Interviewer: What is the target, and where is the site?

Designer: It is a MerR-like DNA binding protein from Microbacterium, possibly just one domain. The site is a mostly helical, leucine-rich surface with some charged residues. All structures and binding effects here are computed, not measured.

Interviewer: The target sequence is MTSRHLPVRIARVDLKAAAVAAGIHPDTLRKFVDLGLVTAHTDRTGSLWFARTVPDRVHTIVRLHSDLAVNYAGIALVLDLLARIEQLEQQRPIRLEGDTSWT

The starting binder, a 69-residue minibinder with two helices, is SSEEREEKIEFLRQFIKAVEKKIESTEAELKYLEETGAGSEEKKRELRDKLKELKEWKSKAKRVLKYLQ

Folding the sequences together gives this model.
């Protein structure tokens, strides 16, 4: 049986592989999942998998924690707010400089 | 809620101050390495990349703060 339609399988990695790719211990990655900082997906067999974006996500978490001394609750807030502004900017990618509406 | 918005605003103000402080110290480290010739080109590149990321965080955080106010 050939799996020529599954190059997408590289987009899914298990916990250990995701942790190695992110440069952290698997226990640390599981902690980030438990804290809601990283999303773990469950397939139909109950096995966990992670998106290929997890290493970049972890890199951001680690830098916020180590470089800026932000605790994990604050990191969750930062990540949520940054995602919200990126979402708004996609709807209006060009912002006018004088966009101070009402005073 | 209004209380939650104020908590987010105060957190973001503190976050922006932390980022600004880190930018200053990182710029100082990079300047030192450039002036003395100390440090590898790889280290200087790492600091420049860090500065770029910090400035992006600052810019985005300030935009979020403006939106909340």
């Amino acid at each position: 049986m050939t799996s020529r339609h599954l190059p997408v399988r590289i987009a899914r990695v298990d916990l250990k592989a995701a942790a190695v790719a992110a440069g952290i211990h698997p226990d640390t990655l599981r902690k980030f999942v438990d804290l809601g900082l990283v999303t773990a997906h469950t397939d139909r067999t109950g096995s966990l998998w992670f998106a290929r974006t997890v290493p970049d996500r972890v890199h951001t978490i680690v830098r916020l924690h180590s470089d800026l001394a932000v605790n994990y609750a604050g990191i969750a807030l930062v990540l949520d707010l940054l995602a919200r502004i990126e979402q708004l900017e996609q709807q209006r990618p060009i912002r006018l400089e004088g966009d101070t509406s009402w005073t | 809620s209004s209380e939650e918005r104020e908590e987010k605003i105060e957190f973001l103000r503190q976050f922006i101050k932390a980022v600004e402080k880190k930018i200053e110290s990182t710029e100082a480290e990079l300047k030192y390495l450039e002036e003395t010739g100390a440090g590898s080109e790889e280290k200087k590149r790492e600091l420049r990349d860090k500065l770029k990321e910090l400035k992006e965080w600052k810019s985005k955080a300030k935009r979020v703060l403006k939106y909340l106010q």

With that as the baseline, what about Lys8→Gln/Phe11→Ala/Ala18→Asn/Trp57→Lys?

Designer: Lys8 touches target Leu77, Phe11 covers target Val70, Gly74, Leu77 and Val78, Ala18 grazes target Leu68, and Trp57 meets target Arg63, Leu64 and Leu68. The mutant is predicted to bind far worse. No reliable pose emerges, perhaps because two aromatic contacts go at once.

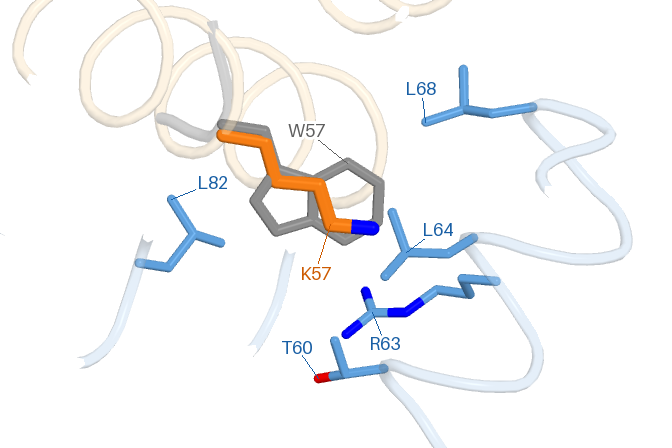
Trp57→Lys, overlaid on the earlier pose, with the old side chain gray, the new orange, and target residues including Arg63, Leu64 and Leu68 blue. In every panel, a dashed line is a polar contact in that particular model; the discussion ignores those that don't recur across predictions.

Interviewer: And Phe11→Tyr/Ala18→Arg/Lys22→His/Arg63→Lys?

Designer: Lys22 lies against target Asp67 and Leu68, while binder Arg63 touches target Ile85 and forms a salt bridge with target Glu89. These replacements are predicted to impair binding. The pose is uncertain, though added polar groups may suit this greasy surface poorly.

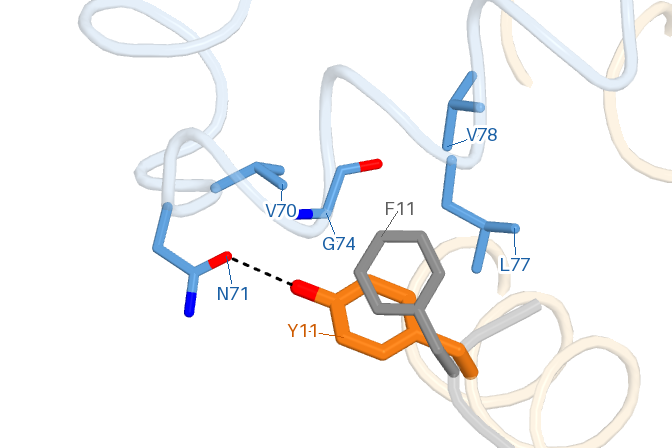
Phe11→Tyr near target Val70, Gly74, Leu77 and Val78.

Interviewer: What about Lys8→Met/Arg63→Tyr?

Designer: Lys8 sits near the like charge of target Arg84, and binder Arg63 pairs with target Glu89. This mutant is predicted to bind worse, with no dependable pose. Losing the bridge may outweigh any relief from repulsion.

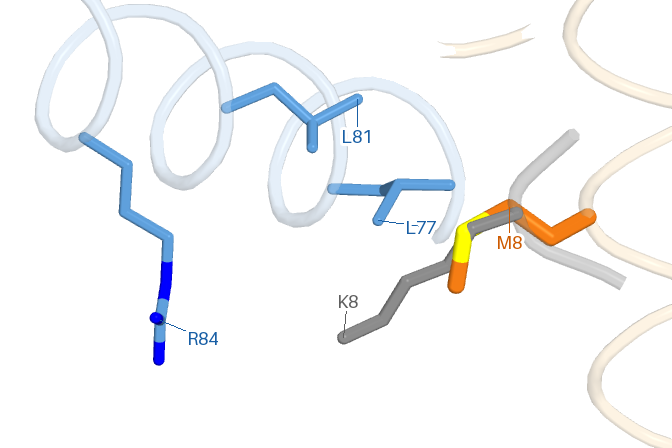
Lys8→Met near target Leu77, Leu81 and Arg84.

Interviewer: Lys60→Gln/Arg63→His?

Designer: Lys60 rests on target Leu82, near binder Arg63's bridge. The pair is predicted to impair binding. Placement is unclear, but the shorter, mostly neutral histidine probably cannot sustain that bridge.

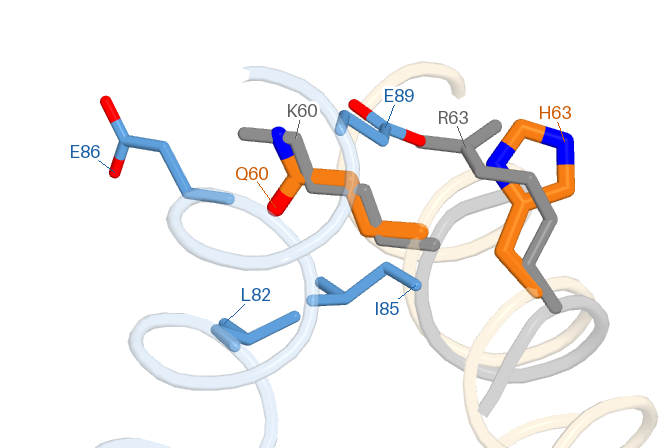
Lys60→Gln/Arg63→His near target Leu82, Ile85 and Glu89.

Interviewer: How about Phe15→Tyr/Ala18→Thr/Lys22→Arg/Arg63→Thr?

Designer: Phe15 nestles among target Leu64, Leu68, Val70 and Val78, and the others hold their starting contacts. The mutant is predicted to bind much worse and finds no convincing pose. A buried hydroxyl and a lost bridge are both plausible costs.

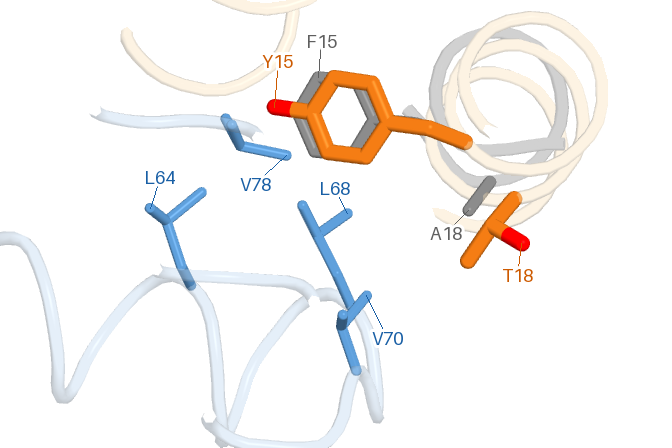
Phe15→Tyr/Ala18→Thr near target Leu64, Leu68, Val70 and Val78.

Interviewer: And Phe11→Ala/Arg45→Gln?

Designer: Phe11 covers the patch around target Leu77, while Arg45 has no stable contact. Together these are predicted to improve binding greatly, and the mutant becomes the baseline. Ala11 only brushes Leu77, and binder Trp57 trades target Arg63 and Leu68 for Thr60, Leu79 and Leu82. Removing the ring may let the binder settle differently, though neither replacement is tested alone.

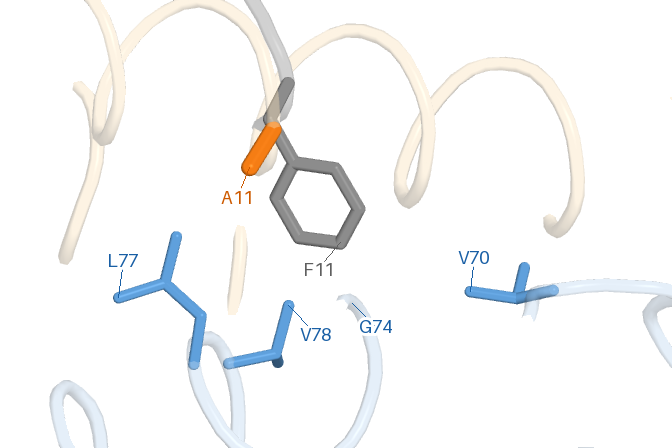
Phe11→Ala near target Val70, Gly74, Leu77 and Val78.

Interviewer: What does Ala18→Asn/Trp57→Phe do?

Designer: Ala18 skims target Leu68 and Val70, and Trp57 sits among target Thr60, Leu64, Leu79 and Leu82. The mutant is predicted to bind far worse. Its pose is unresolved, but polar asparagine may fit badly beside leucine.

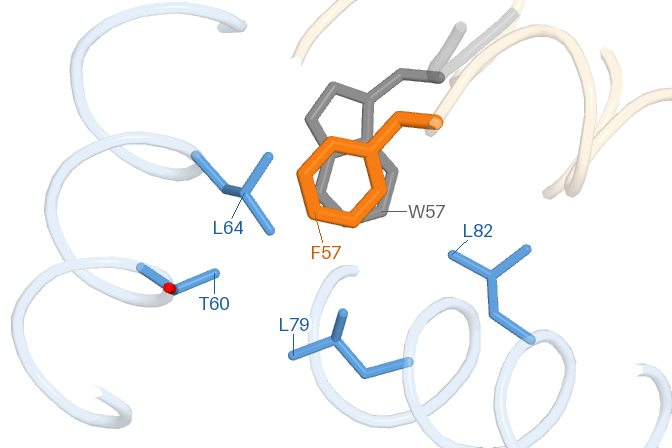
Trp57→Phe near target Thr60, Leu64, Leu79 and Leu82.

Interviewer: Asp49→Arg/Lys62→Glu/Val64→Ala/Tyr67→Glu?

Designer: The first two have no lasting contacts. Val64 touches target Leu81, Leu82 and Ile85, and Tyr67 also leans on Ile85. The set is predicted to impair binding severely. Ala64 keeps only Ile85, which Glu67 hardly reaches, so lost hydrophobic cover may contribute.

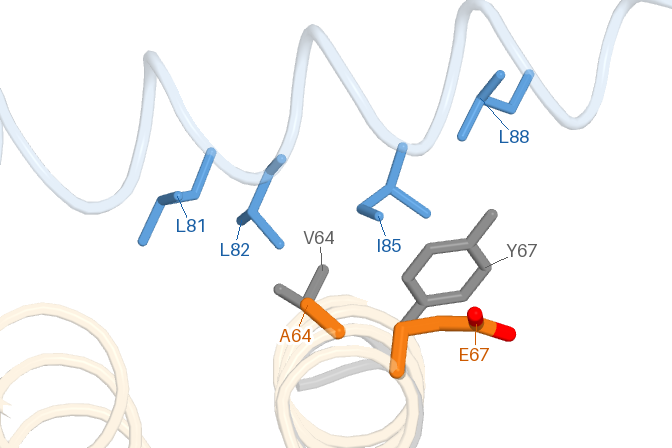
Val64→Ala/Tyr67→Glu near target Leu81, Leu82, Ile85 and Leu88.

Interviewer: And Ala38→Pro/Trp57→Phe?

Designer: Ala38 lies in the binder's loop, off the interface, and Trp57 occupies its leucine-lined patch. This mutant is predicted to bind much worse. Phe57 misses target Leu79, and binder Lys60 loses target Leu82. Proline might distort the loop and shift the helices.

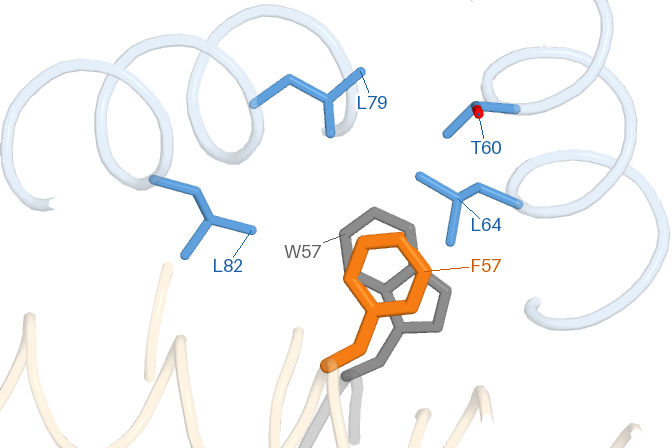
Trp57→Phe near target Thr60, Leu64, Leu79 and Leu82.

Interviewer: What about Gln14→Glu/Glu27→Lys?

Designer: Neither residue steadily touches the target. Binding is predicted to stay about the same, so the baseline stands. The new side chains also lack contacts and probably face solvent.

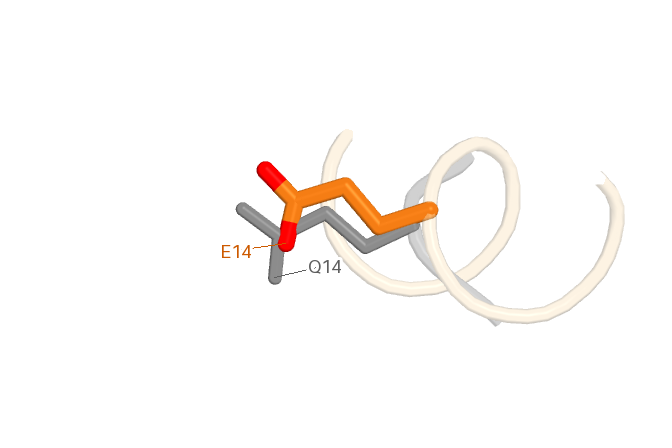
Gln14→Glu, with no target residue near enough to draw.

Interviewer: Glu53→Ile/Lys60→Pro/Ala61→His/Arg63→Glu?

Designer: Glu53 bridges to target Arg63, and binder Arg63 to target Glu89. Lys60 touches target Leu82, which Ala61 grazes. The combination is predicted to impair binding heavily, leaving no trustworthy pose. Both charge pairs are removed, and proline likely disrupts the helix.

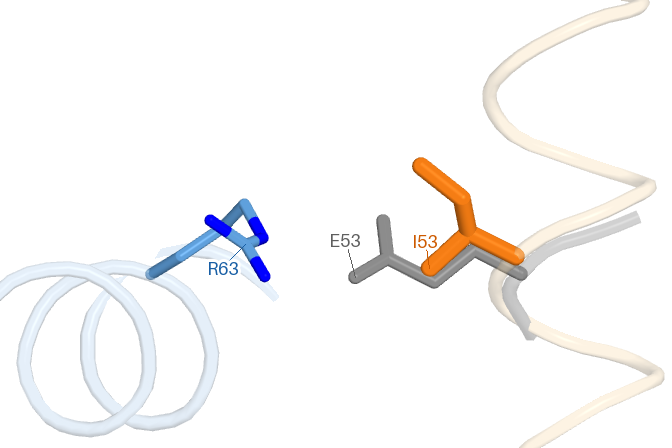
Glu53→Ile, overlaid on the earlier pose, near target Arg63.

Interviewer: How does Lys8→Gln/Val19→Ala/Glu27→Lys/Val64→Ser fare?

Designer: Lys8 touches target Leu77 and Leu81 near Arg84, Val19 meets target Leu68, Glu27 is free, and Val64 contacts target Leu81, Leu82 and Ile85. The mutant is predicted to bind better and becomes the baseline. Gln8 keeps Leu81, Ser64 keeps Ile85, and Ala19 eases off Leu68 as binder Ala18 settles against it. Binder Glu53 also presses against target Arg63. Less repulsion and closer seating may both help.

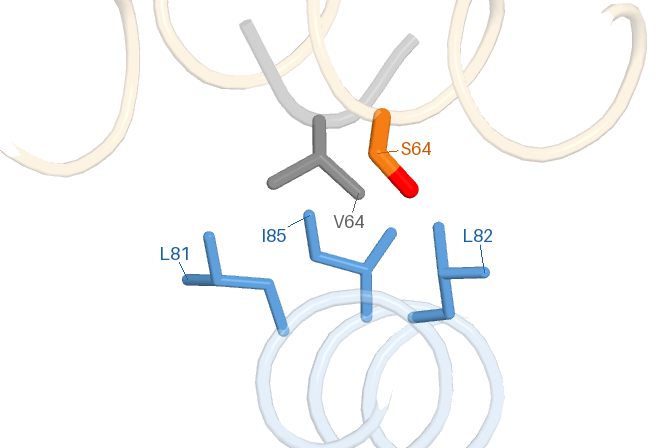
Val64→Ser near target Leu81, Leu82 and Ile85.

Interviewer: And Glu7→Asp/Glu53→Asn?

Designer: Glu7 brushes target Leu77, and Glu53 lies along target Arg63 in a salt bridge. These are predicted to impair binding sharply. Asp7 loses contact and Asn53 scarcely reaches the arginine, suggesting the bridge matters.

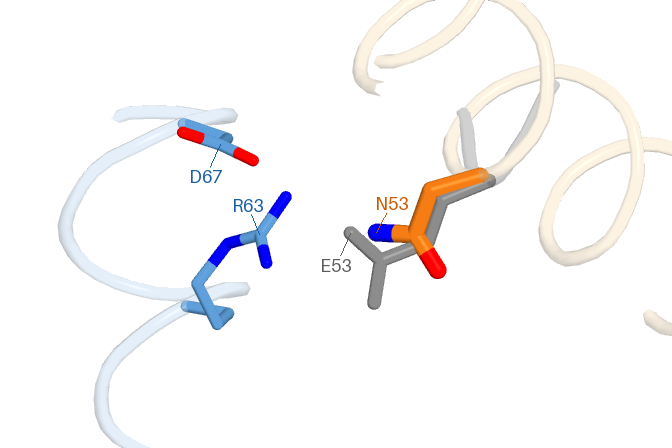
Glu53→Asn near target Arg63 and Asp67.

Interviewer: Glu7→Phe/Gln8→Ser/Glu53→Phe/Ser64→Asn?

Designer: The old residues meet target Leu77, Leu81, Arg63 and Ile85, respectively. The mutant is predicted to bind far worse. Phe7, Phe53 and Asn64 add packing, and binder Asp49 takes over the bridge to target Arg63. However, the bridges to target Asp67 and Glu89 vanish, as does binder Ala18's contact with target Leu68. The extra bulk may displace the binder.

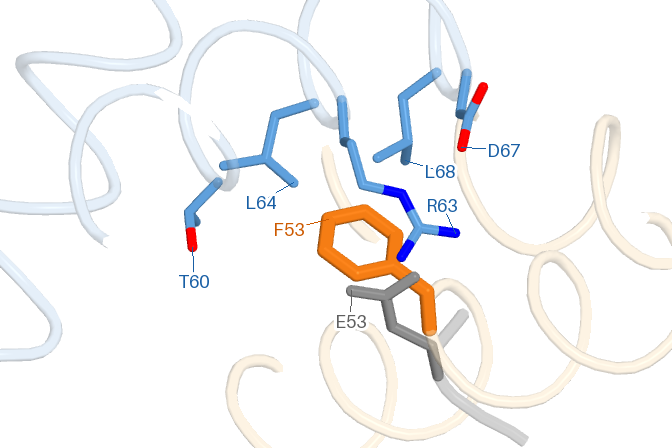
Glu53→Phe near target Arg63, Leu64 and Asp67.

Interviewer: What about Ser2→Glu/Glu7→Val/Gln14→Glu/Trp57→Phe?

Designer: Ser2 and Gln14 have no steady contacts, Glu7 skims target Leu77, and Trp57 meets target Thr60, Leu64, Leu79 and Leu82. This set is predicted to improve binding, giving a new baseline. Phe57 keeps all those partners, Val7 still only skims Leu77, and binder Glu53 keeps its bridge but loses its packing. The contacts don't explain the gain. Phenylalanine's earlier setbacks may reflect the accompanying replacements or the different baseline.

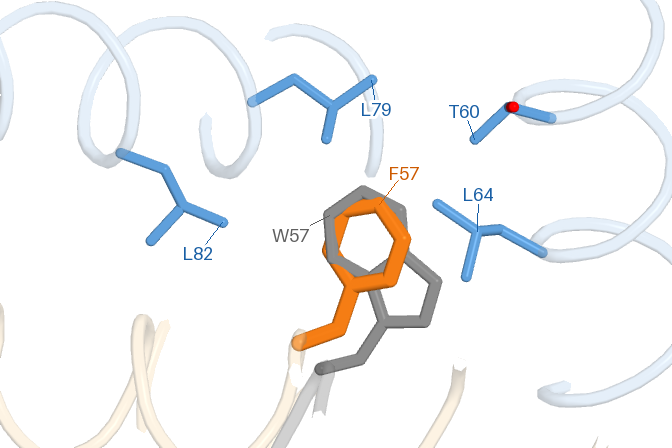
Trp57→Phe near target Thr60, Leu64, Leu79 and Leu82.

Interviewer: And Ala18→Lys/Lys50→Glu/Ser64→Tyr/Tyr67→Phe?

Designer: Ala18 touches target Leu68, Lys50 bridges to target Asp67, Ser64 grazes target Leu81, Leu82 and Ile85, and Tyr67 covers target Ile85 and Leu88. The mutant is predicted to bind much worse, with no credible pose. Glu50 would face a like charge, and Lys18 and Tyr64 may crowd the interface.

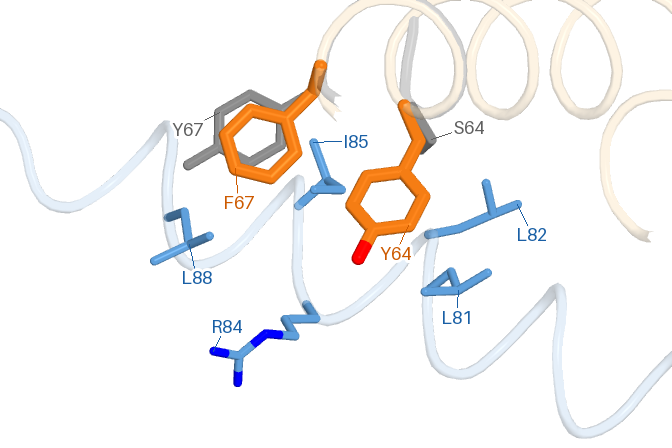
Ser64→Tyr/Tyr67→Phe, overlaid on the earlier pose, near target Leu81, Ile85 and Leu88.

Interviewer: Which design comes out best?

Designer: The current baseline, carrying Phe11→Ala/Arg45→Gln, Lys8→Gln/Val19→Ala/Glu27→Lys/Val64→Ser and Ser2→Glu/Glu7→Val/Gln14→Glu/Trp57→Phe. It is predicted to bind far better than the start, with a confidently modelled interface.

Its sequence is SEEEREVQIEALREFIKAAEKKIESTKAELKYLEETGAGSEEKKQELRDKLKELKEFKSKAKRSLKYLQ

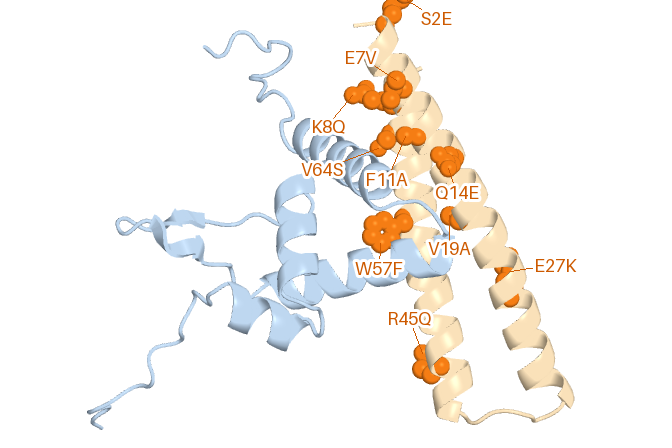
The final complex, with the target pale blue, the binder pale orange and side chains changed from the start as orange spheres.

Interviewer: So what does this target want from a binder?

Designer: The predictions favor hydrophobic side chains on its leucine-rich face: binder Leu12 and Phe15 across target Leu68, Val78 and Leu81, an aromatic at binder position 57 among target Leu64, Leu79 and Leu82, and binder Tyr67 over target Ile85 and Leu88. Binder Lys22 and Lys60 add packing. Small residues appear to suit binder positions 11, 18, 19 and 64, and neutral glutamine suits position 8.

They also favor three salt bridges: binder Lys50 to target Asp67, binder Glu53 to target Arg63, and binder Arg63 to target Glu89. Since the replacements come in groups, each position's role is an inference. The predictions argue against breaking those bridges, introducing proline, crowding the small positions, or putting polar groups at binder positions 15 and 18.